Target, the soluble interferon alpha/beta receptor OPG204 of monkeypox virus: MCFRIYIYMGKTYNVTRIIKLEVRDRIIPPTMKLPEGVVTSIGSNLTITCRVSLRLPTTDADVFWISNGMYYEEEDEDGDGRISVANKIYMTDKRRVITSWLNINPVKEEDATTFTCMAFTIPSISKTVTVSIT

Starting binder, a 122-residue nanobody (VHH): QVQLVESGGGSVQPGESLRLSCQASGRDIYPKFMAWYRQAPGKQRELVARITSSGNKQYGDSAWGRFTISRDNTRNTVYLQMTSLNVEDTAVYYCNGLIARAANRRRVDEYWGRGTQVTVSS

Predicted structure:
């Protein structure tokens, strides 16, 4: 019986035979779904959804938001709490899907600007949504 | 003012190792993300490695299994340990950072270093 142990990302794996690891399919780029614009009103509770799909079994991909140079990520306690981010990861047999919700509550006049969803995938991807207030 | 200064580049033979350093200078700075990119002549700049302030690490295809990114938050320095170098690793290596200031730790700006040359030749 021939066993090989290999190390992947600093972790040791015990294999009962030579595993022919396929080269990760980096030819298929990650994708992002984000609305181009959202219309809302002052005082409302706004949630904007960004959905990122990438091929397994890659490294983790951070998803966060930037607006006017301001950085928003999940579990960030350094702000006033009015703008927050929540992420959820759902895995299928072929893909990792990361859903990120940017919540703005309450909406203020200064939120009539752009918000960029940024995903540190390989390659990195981003899309921008414009918030309009009526 | 914030500056990113790379060091540790040089010429080596195939199979050898190098350790790059990048120091973020400035008072009351909080690097959120630090990264190494590289650009060979006639090629597009590509991600080599990225590290968050919490130490989560991500590697591009060129670095997989050979390079290790790490950081020292007390010195605001990020390192790239490169092993098993080959001629295809010849490039200018750039430090990149999304860096906040104490006045508003959510306010980030992007910074680039001037680069350090790595040459692998026999």
């Amino acid at each position: 019986m021939c066993f090989r142990i290999y190390i992947y990302m600093g972790k040791t794996y015990n294999v009962t035979r030579i595993i022919k690891l396929e080269v990760r399919d980096r030819i298929i780029p990650p994708t992002m779904k984000l609305p181009e614009g959202v219309v809302t009103s002052i005082g409302s509770n706004l949630t904007i959804t960004c959905r990122v799909s990438l091929r397994l079994p890659t490294t983790d991909a951070d998803v966060f938001w930037i607006s006017n140079g301001m950085y928003y990520e999940e579990e960030d306690e350094d702000g006033d709490g009015r703008i927050s981010v929540a992420n959820k990861i759902y895995m299928t047999d072929k893909r990792r899907v990361i859903t990120s919700w940017l919540n703005i509550n309450p909406v203020k006049e200064e939120d009539a600007t752009t918000f960029t969803c940024m995903a540190f995938t390989i390659p990195s991807i981003s899309k921008t949504v414009t918030v309009s207030i009526t | 003012q914030v500056q990113l200064v790379e060091s540790g580049g040089g010429s080596v033979q195939p199979g050898e190792s190098l350790r790059l350093s990048c120091q973020a200078s400035g008072r009351d700075i909080y690097p959120k993300f630090m990264a190494w990119y590289r650009q060979a002549p006639g090629k597009q700049r590509e991600l080599v490695a990225r590290i968050t302030s919490s130490g989560n690490k991500q590697y591009g295809d060129s670095a997989w299994g050979r390079f290790t990114i790490s950081r020292d938050n007390t010195r605001n320095t990020v390192y790239l340990q490169m092993t098993s170098l080959n001629v295809e690793d010849t490039a200018v290596y750039y430090c990149n950072g999304l860096i906040a200031r104490a006045a508003n730790r959510r306010r980030v700006d992007e910074y680039w270093g001037r680069g350090t040359q790595v040459t692998v030749s026999s």

The site centred on the target's strand residues F64, I66 and M70 to E73, flanked by loops carrying D60, D62, D76, D78 and F120 to S124. It offered aromatic surface bordered by acidic side chains. The nanobody met it with K32 and F33 in CDR1, R50 and Q58 in CDR2, and CDR3, where R106 and V108 made backbone hydrogen bonds to the target's Y71 and G69. Numbering runs sequentially along each chain.

All structures and binding outcomes here were predicted by computer, and none was measured in an assay. Each trial was made on the baseline, the best design up to that point, and compared with it.

Following Q58R in CDR2, the binder was predicted to bind about as strongly as before. The glutamine had hydrogen-bonded to the target backbone at D60 and F120, whereas the arginine formed a salt bridge with the target's D62. The pose shifted, so that the binder's K32 reached the target's D78 while its R50 lost a hydrogen bond to the target's S124. Gains and losses may have cancelled, and the baseline was unchanged.

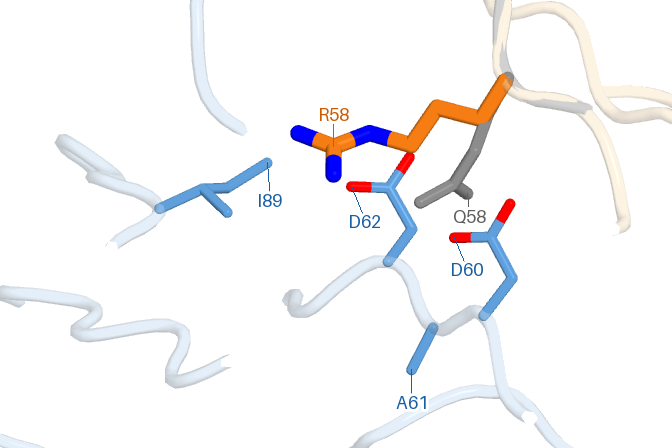
Q58R near the target's D60, A61 and D62, with the old binder laid onto the new pose, the old side chain gray, the new one orange and target residues blue. Each close-up shows one of several predicted models, with close polar atoms joined by dashes; the text counts only contacts that most of the models share.

Owing to R106K in CDR3, the modelled complex strengthened. The lysine kept the arginine's contacts with the target's M70 and Y72, its hydrogen bonds to the Y71 backbone and its salt bridge to D76, and it also touched D78 and G79. A slimmer side chain with the same charge may have fitted this acidic loop more closely. R106K entered the baseline.

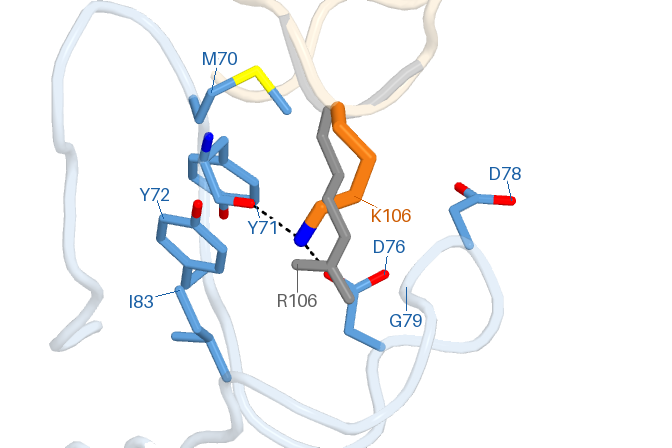
R106K among the target's M70, Y71, Y72, D76, D78 and G79.

With K32R in CDR1, the binder was expected to bind more tightly. The lysine had only rested against the target's Y71. The arginine did so too and added salt bridges to E73 and D78, probably because its longer reach and broad charged tip could span both carboxylates. K32R was carried forward.

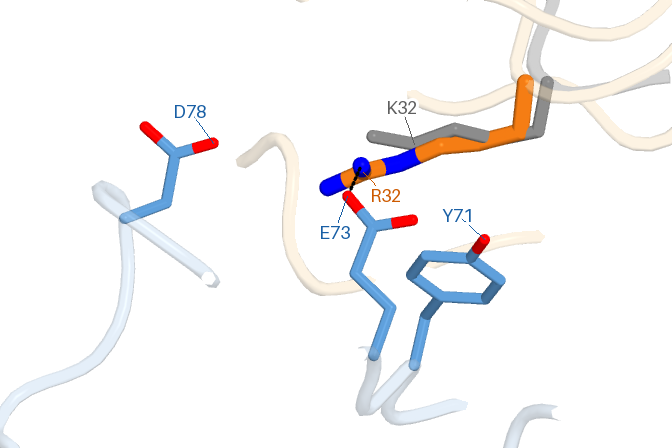
K32R beside the target's Y71, E73 and D78.

The predicted effect of F33L together with K106Y was much weaker binding. The binder's F33 had lain against the target's D62, F64, Y71 and F120, and its K106 had paired with the target's D76. The double mutant could not be placed on the target with confidence, so its contacts were unknown. It lacked both the ring at 33 and the charge at 106, and neither mutation could be blamed individually. Both were dropped.

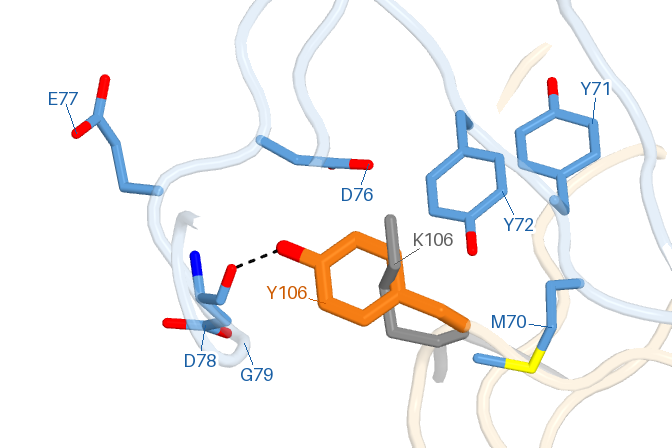
K106Y with the target's M70 to Y72 and D76 to G79.

For the F33Y variant, the interface was predicted to bind worse. The tyrosine kept the phenylalanine's contacts with the target's D62, F64, Y71 and F120, and its hydroxyl added a hydrogen bond to D62. These contacts did not account for the loss. The baseline kept F33.

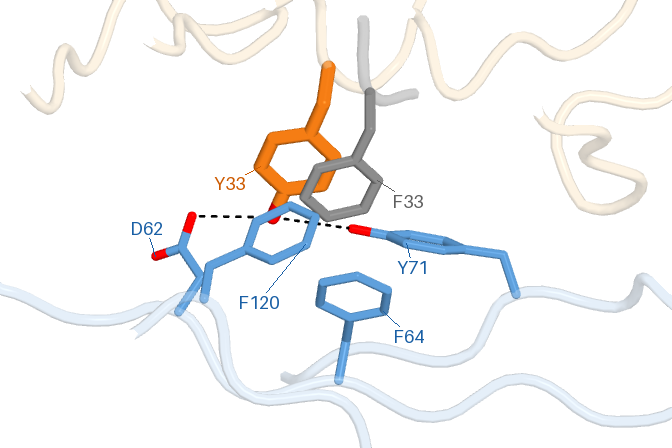
F33Y among the target's D62, F64, Y71 and F120.

The computed binding call for F33Y combined with T52S was a gain. Y33 again hydrogen-bonded to the target's D62 and lay against F64 and F120, though no longer against Y71. In CDR2, T52 had only grazed the target's D62, and the serine made no lasting contact. Since F33Y alone had lost ground, T52S made the difference, perhaps because removing a methyl group gave the tyrosine room to settle near D62. T52S was not tested alone, and the pair entered the baseline together.

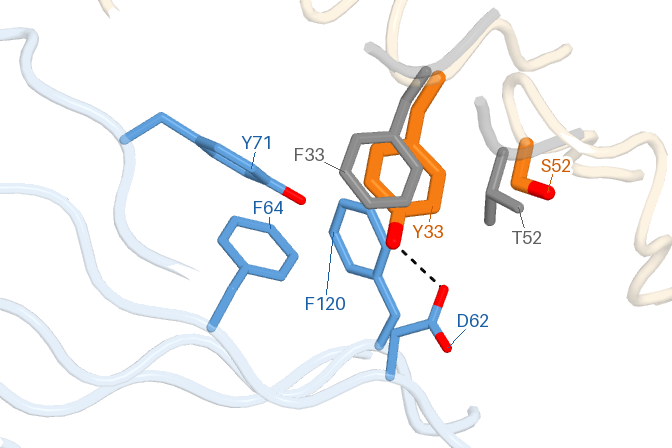
F33Y and T52S with the target's D62, F64, Y71 and F120.

Following R107E in CDR3, predicted binding was about as strong as before. The arginine's hydrogen bond to the target backbone at N68 gave way to a glutamate contact with M70. That even a charge reversal was tolerated suggested that this side chain contributed little. The baseline kept R107.

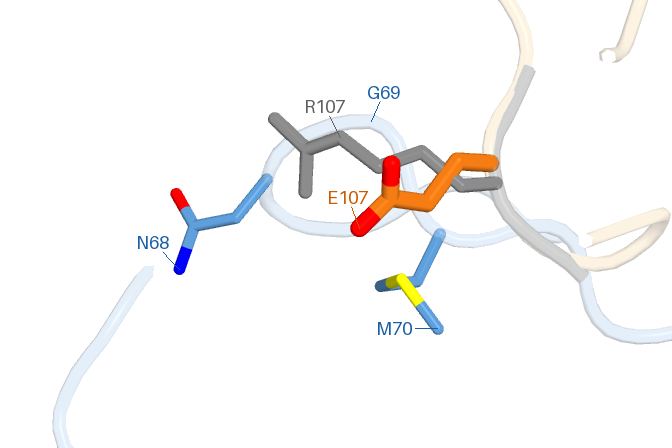
R107E beside the target's N68, G69 and M70.

Owing to R32K, the modelled complex weakened greatly. The restored lysine still touched the target's Y71 but made no salt bridge to E73 or D78. The binder's L98 also lost the target's I66, and its K106 sat less snugly against the target's D76. A positive charge alone was evidently not enough at 32, and the arginine stayed.

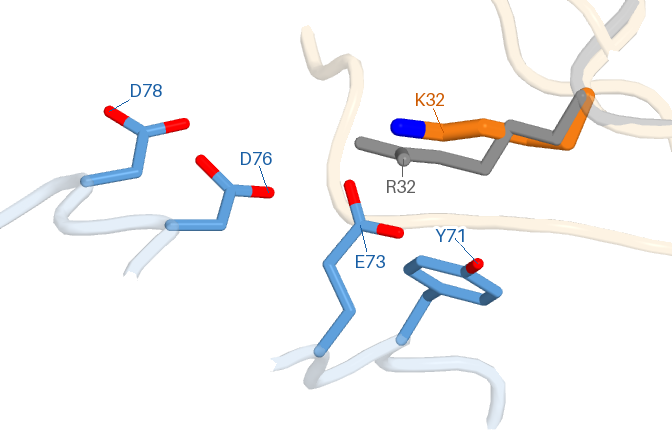
R32K with the target's Y71, E73, D76 and D78.

With R50L in CDR2, the binder was expected to bind far less tightly. Leucine preserved the contact with the target's F120 but could not make the arginine's hydrogen bond to S124, and the binder's L98 came away from the target's I66 and Y71. The position seemed to need a long side chain with a polar tip as well as nonpolar surface. R50 was retained.

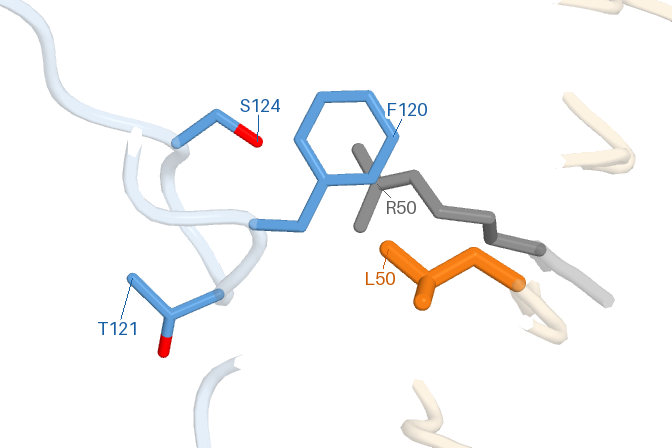
R50L beside the target's F120, T121 and S124.

The expected effect of Q58V was much weaker binding. Valine traded the glutamine's hydrogen bond to the target backbone at F120 for a nonpolar contact with I122, and the binder's L98 again lost the target's I66 and Y71. Unlike the arginine tried earlier, valine offered no polar interaction in exchange, which may explain the difference. It was not kept.

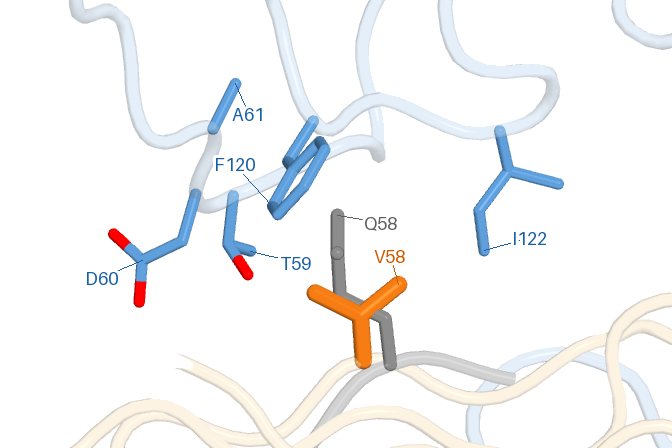
Q58V near the target's D60, F120 and I122.

For the R107V variant, the interface was predicted to bind about the same. Valine gave up the hydrogen bond to the target's N68 backbone and merely brushed G69 and M70, and the baseline was unchanged. The binder's L98 lost the target's I66 here as well, so that loss alone was unlikely to explain the large drops in other trials.

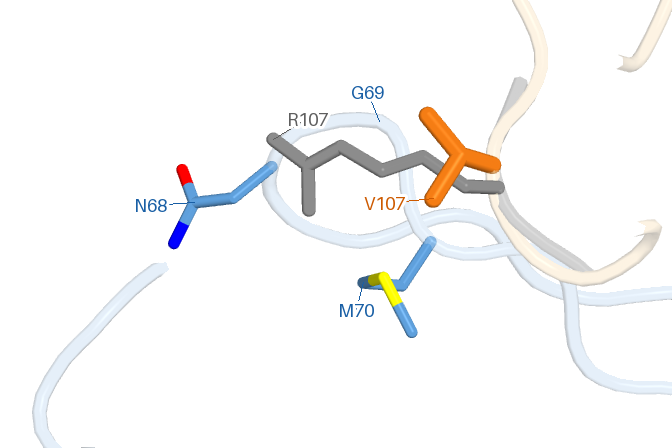
R107V beside the target's N68, G69 and M70.

The computed binding call for Y33G was a large loss. Glycine removed the ring that had lain against the target's F64 and F120, along with the hydroxyl bonded to D62, and no reliable binding arrangement emerged. The ring had probably anchored the binder on this aromatic patch, although glycine could also have loosened CDR1. Y33 stayed.

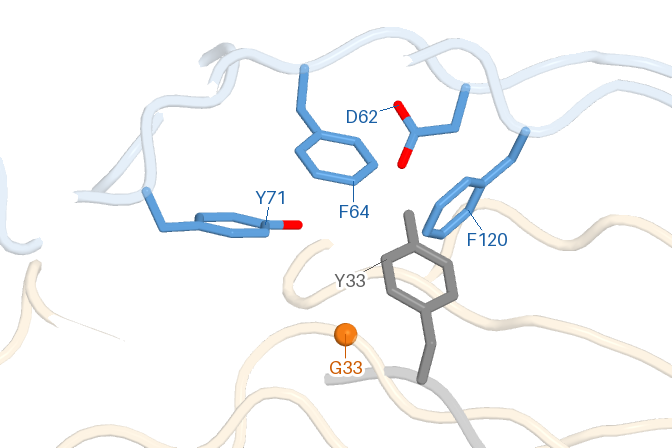
Y33G with the target's D62, F64, Y71 and F120.

Following Y59G and K106T together, the binder was predicted to bind much more weakly. Position 59 in CDR2 only skimmed the target's I122, before and after. T106 kept the main-chain hydrogen bond with the target's Y71 but lost the lysine's other contacts, including the D76 salt bridge. The pose shifted, and the binder's Y33 left the target's D62, while its Y30, R32 and S53 found new polar partners in the target's D78, D76 and E73. The contacts changed more at 106, but the two mutations were not separated, and neither was kept.

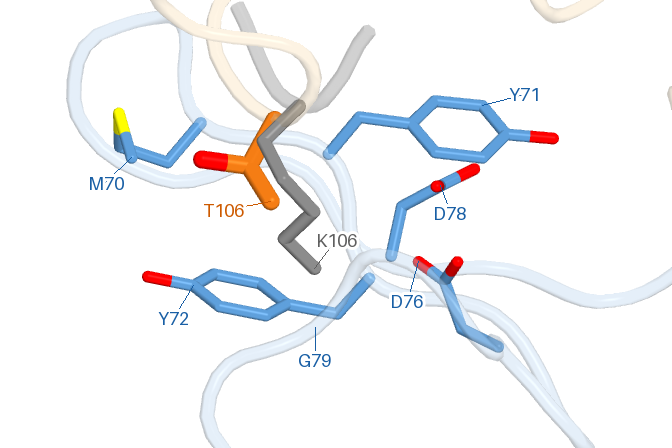
K106T with the target's M70 to Y72, D76, D78 and G79.

Owing to K106W, the modelled complex weakened greatly. Tryptophan kept the main-chain bond with the target's Y71, hydrogen-bonded to D76 and the E77 backbone, and leaned on E77 and D78. However, it lost the lysine's salt bridge and its contacts with M70 and Y72, and the binder's L98 left the target's I66 and Y71. A bulky neutral ring appeared to be a poor substitute for a flexible cation in this acidic loop. K106 was retained.

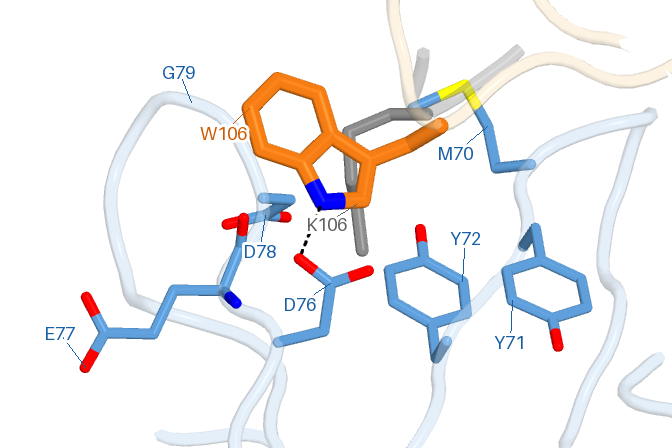
K106W among the target's M70 to Y72 and D76 to G79.

With R32T, the binder was expected to bind far less tightly, and its position on the target became uncertain. Threonine is short and uncharged, so it presumably could not replace the arginine's contact with the target's Y71 or its salt bridges to E73 and D78. The baseline kept R32.

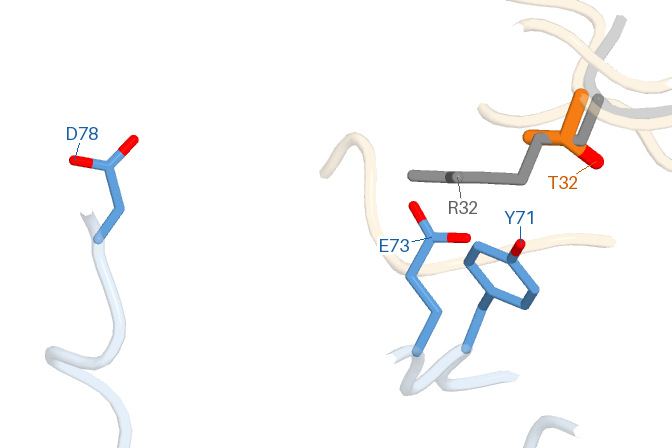
R32T with the target's Y71, E73 and D78.

The predicted effect of Y33M was much weaker binding. Methionine still touched the target's F64 and F120 but lost D62, which hydrogen-bonded to the binder's N56 instead. In the shifted pose, the binder's Q58 lost its bond to the target's F120 backbone, and its L98 left the target's F64 and I66. A flexible nonpolar chain apparently could not hold the arrangement as a flat ring did, and the mutation was dropped.

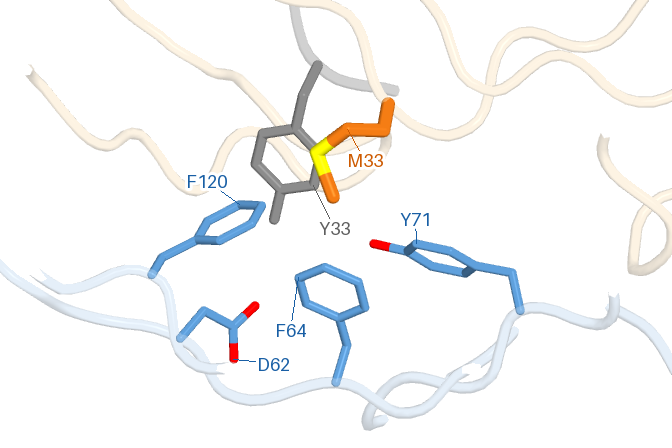
Y33M among the target's D62, F64, Y71 and F120.

For the Q58Y variant, the interface was predicted to bind much worse. The tyrosine hydrogen-bonded to the target's D62 in place of the glutamine's bond to the F120 backbone. Arginine had also turned to D62, on the starting design and without a net loss, so a neutral hydrogen bond may have been poorer compensation than a salt bridge. Q58 stayed.

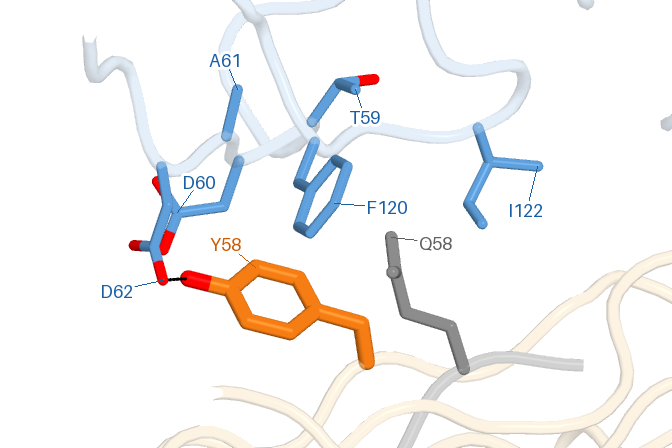
Q58Y near the target's D60, D62, F120 and I122.

The best design overall carried K32R, F33Y, T52S and R106K. It was predicted to bind far better than the starting nanobody, with moderate confidence in the modelled interface.

Final binder: QVQLVESGGGSVQPGESLRLSCQASGRDIYPRYMAWYRQAPGKQRELVARISSSGNKQYGDSAWGRFTISRDNTRNTVYLQMTSLNVEDTAVYYCNGLIARAANRKRVDEYWGRGTQVTVSS

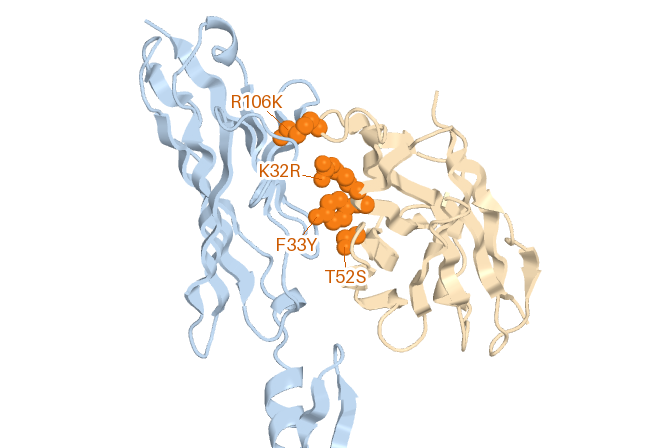
The whole final complex, with the target pale blue, the binder pale orange and the side chains that differ from the start shown as orange spheres.

Against this target, the predictions favored a binder that covered the aromatic patch and met the acidic rim with well-fitted positive charges. They favored arginine at binder position 32, spanning the target's E73 and D78, and lysine at 106, paired with the target's D76. Position 33 needed an aromatic ring against the target's F64 and F120, with tyrosine preferred only alongside serine at 52. In CDR2, they favored keeping R50 and Q58, whose polar tips reached the target's S124 and F120 backbone. The binder's L98 and V108 also lined the interface but were never varied, and position 107 tolerated both glutamate and valine.

The predictions argued against lysine or threonine at 32, glycine or methionine at 33, leucine at 50, valine or tyrosine at 58, and tryptophan at 106. Every variant that removed the positive charge at 106 was predicted to bind far worse, although only tryptophan was tested on its own.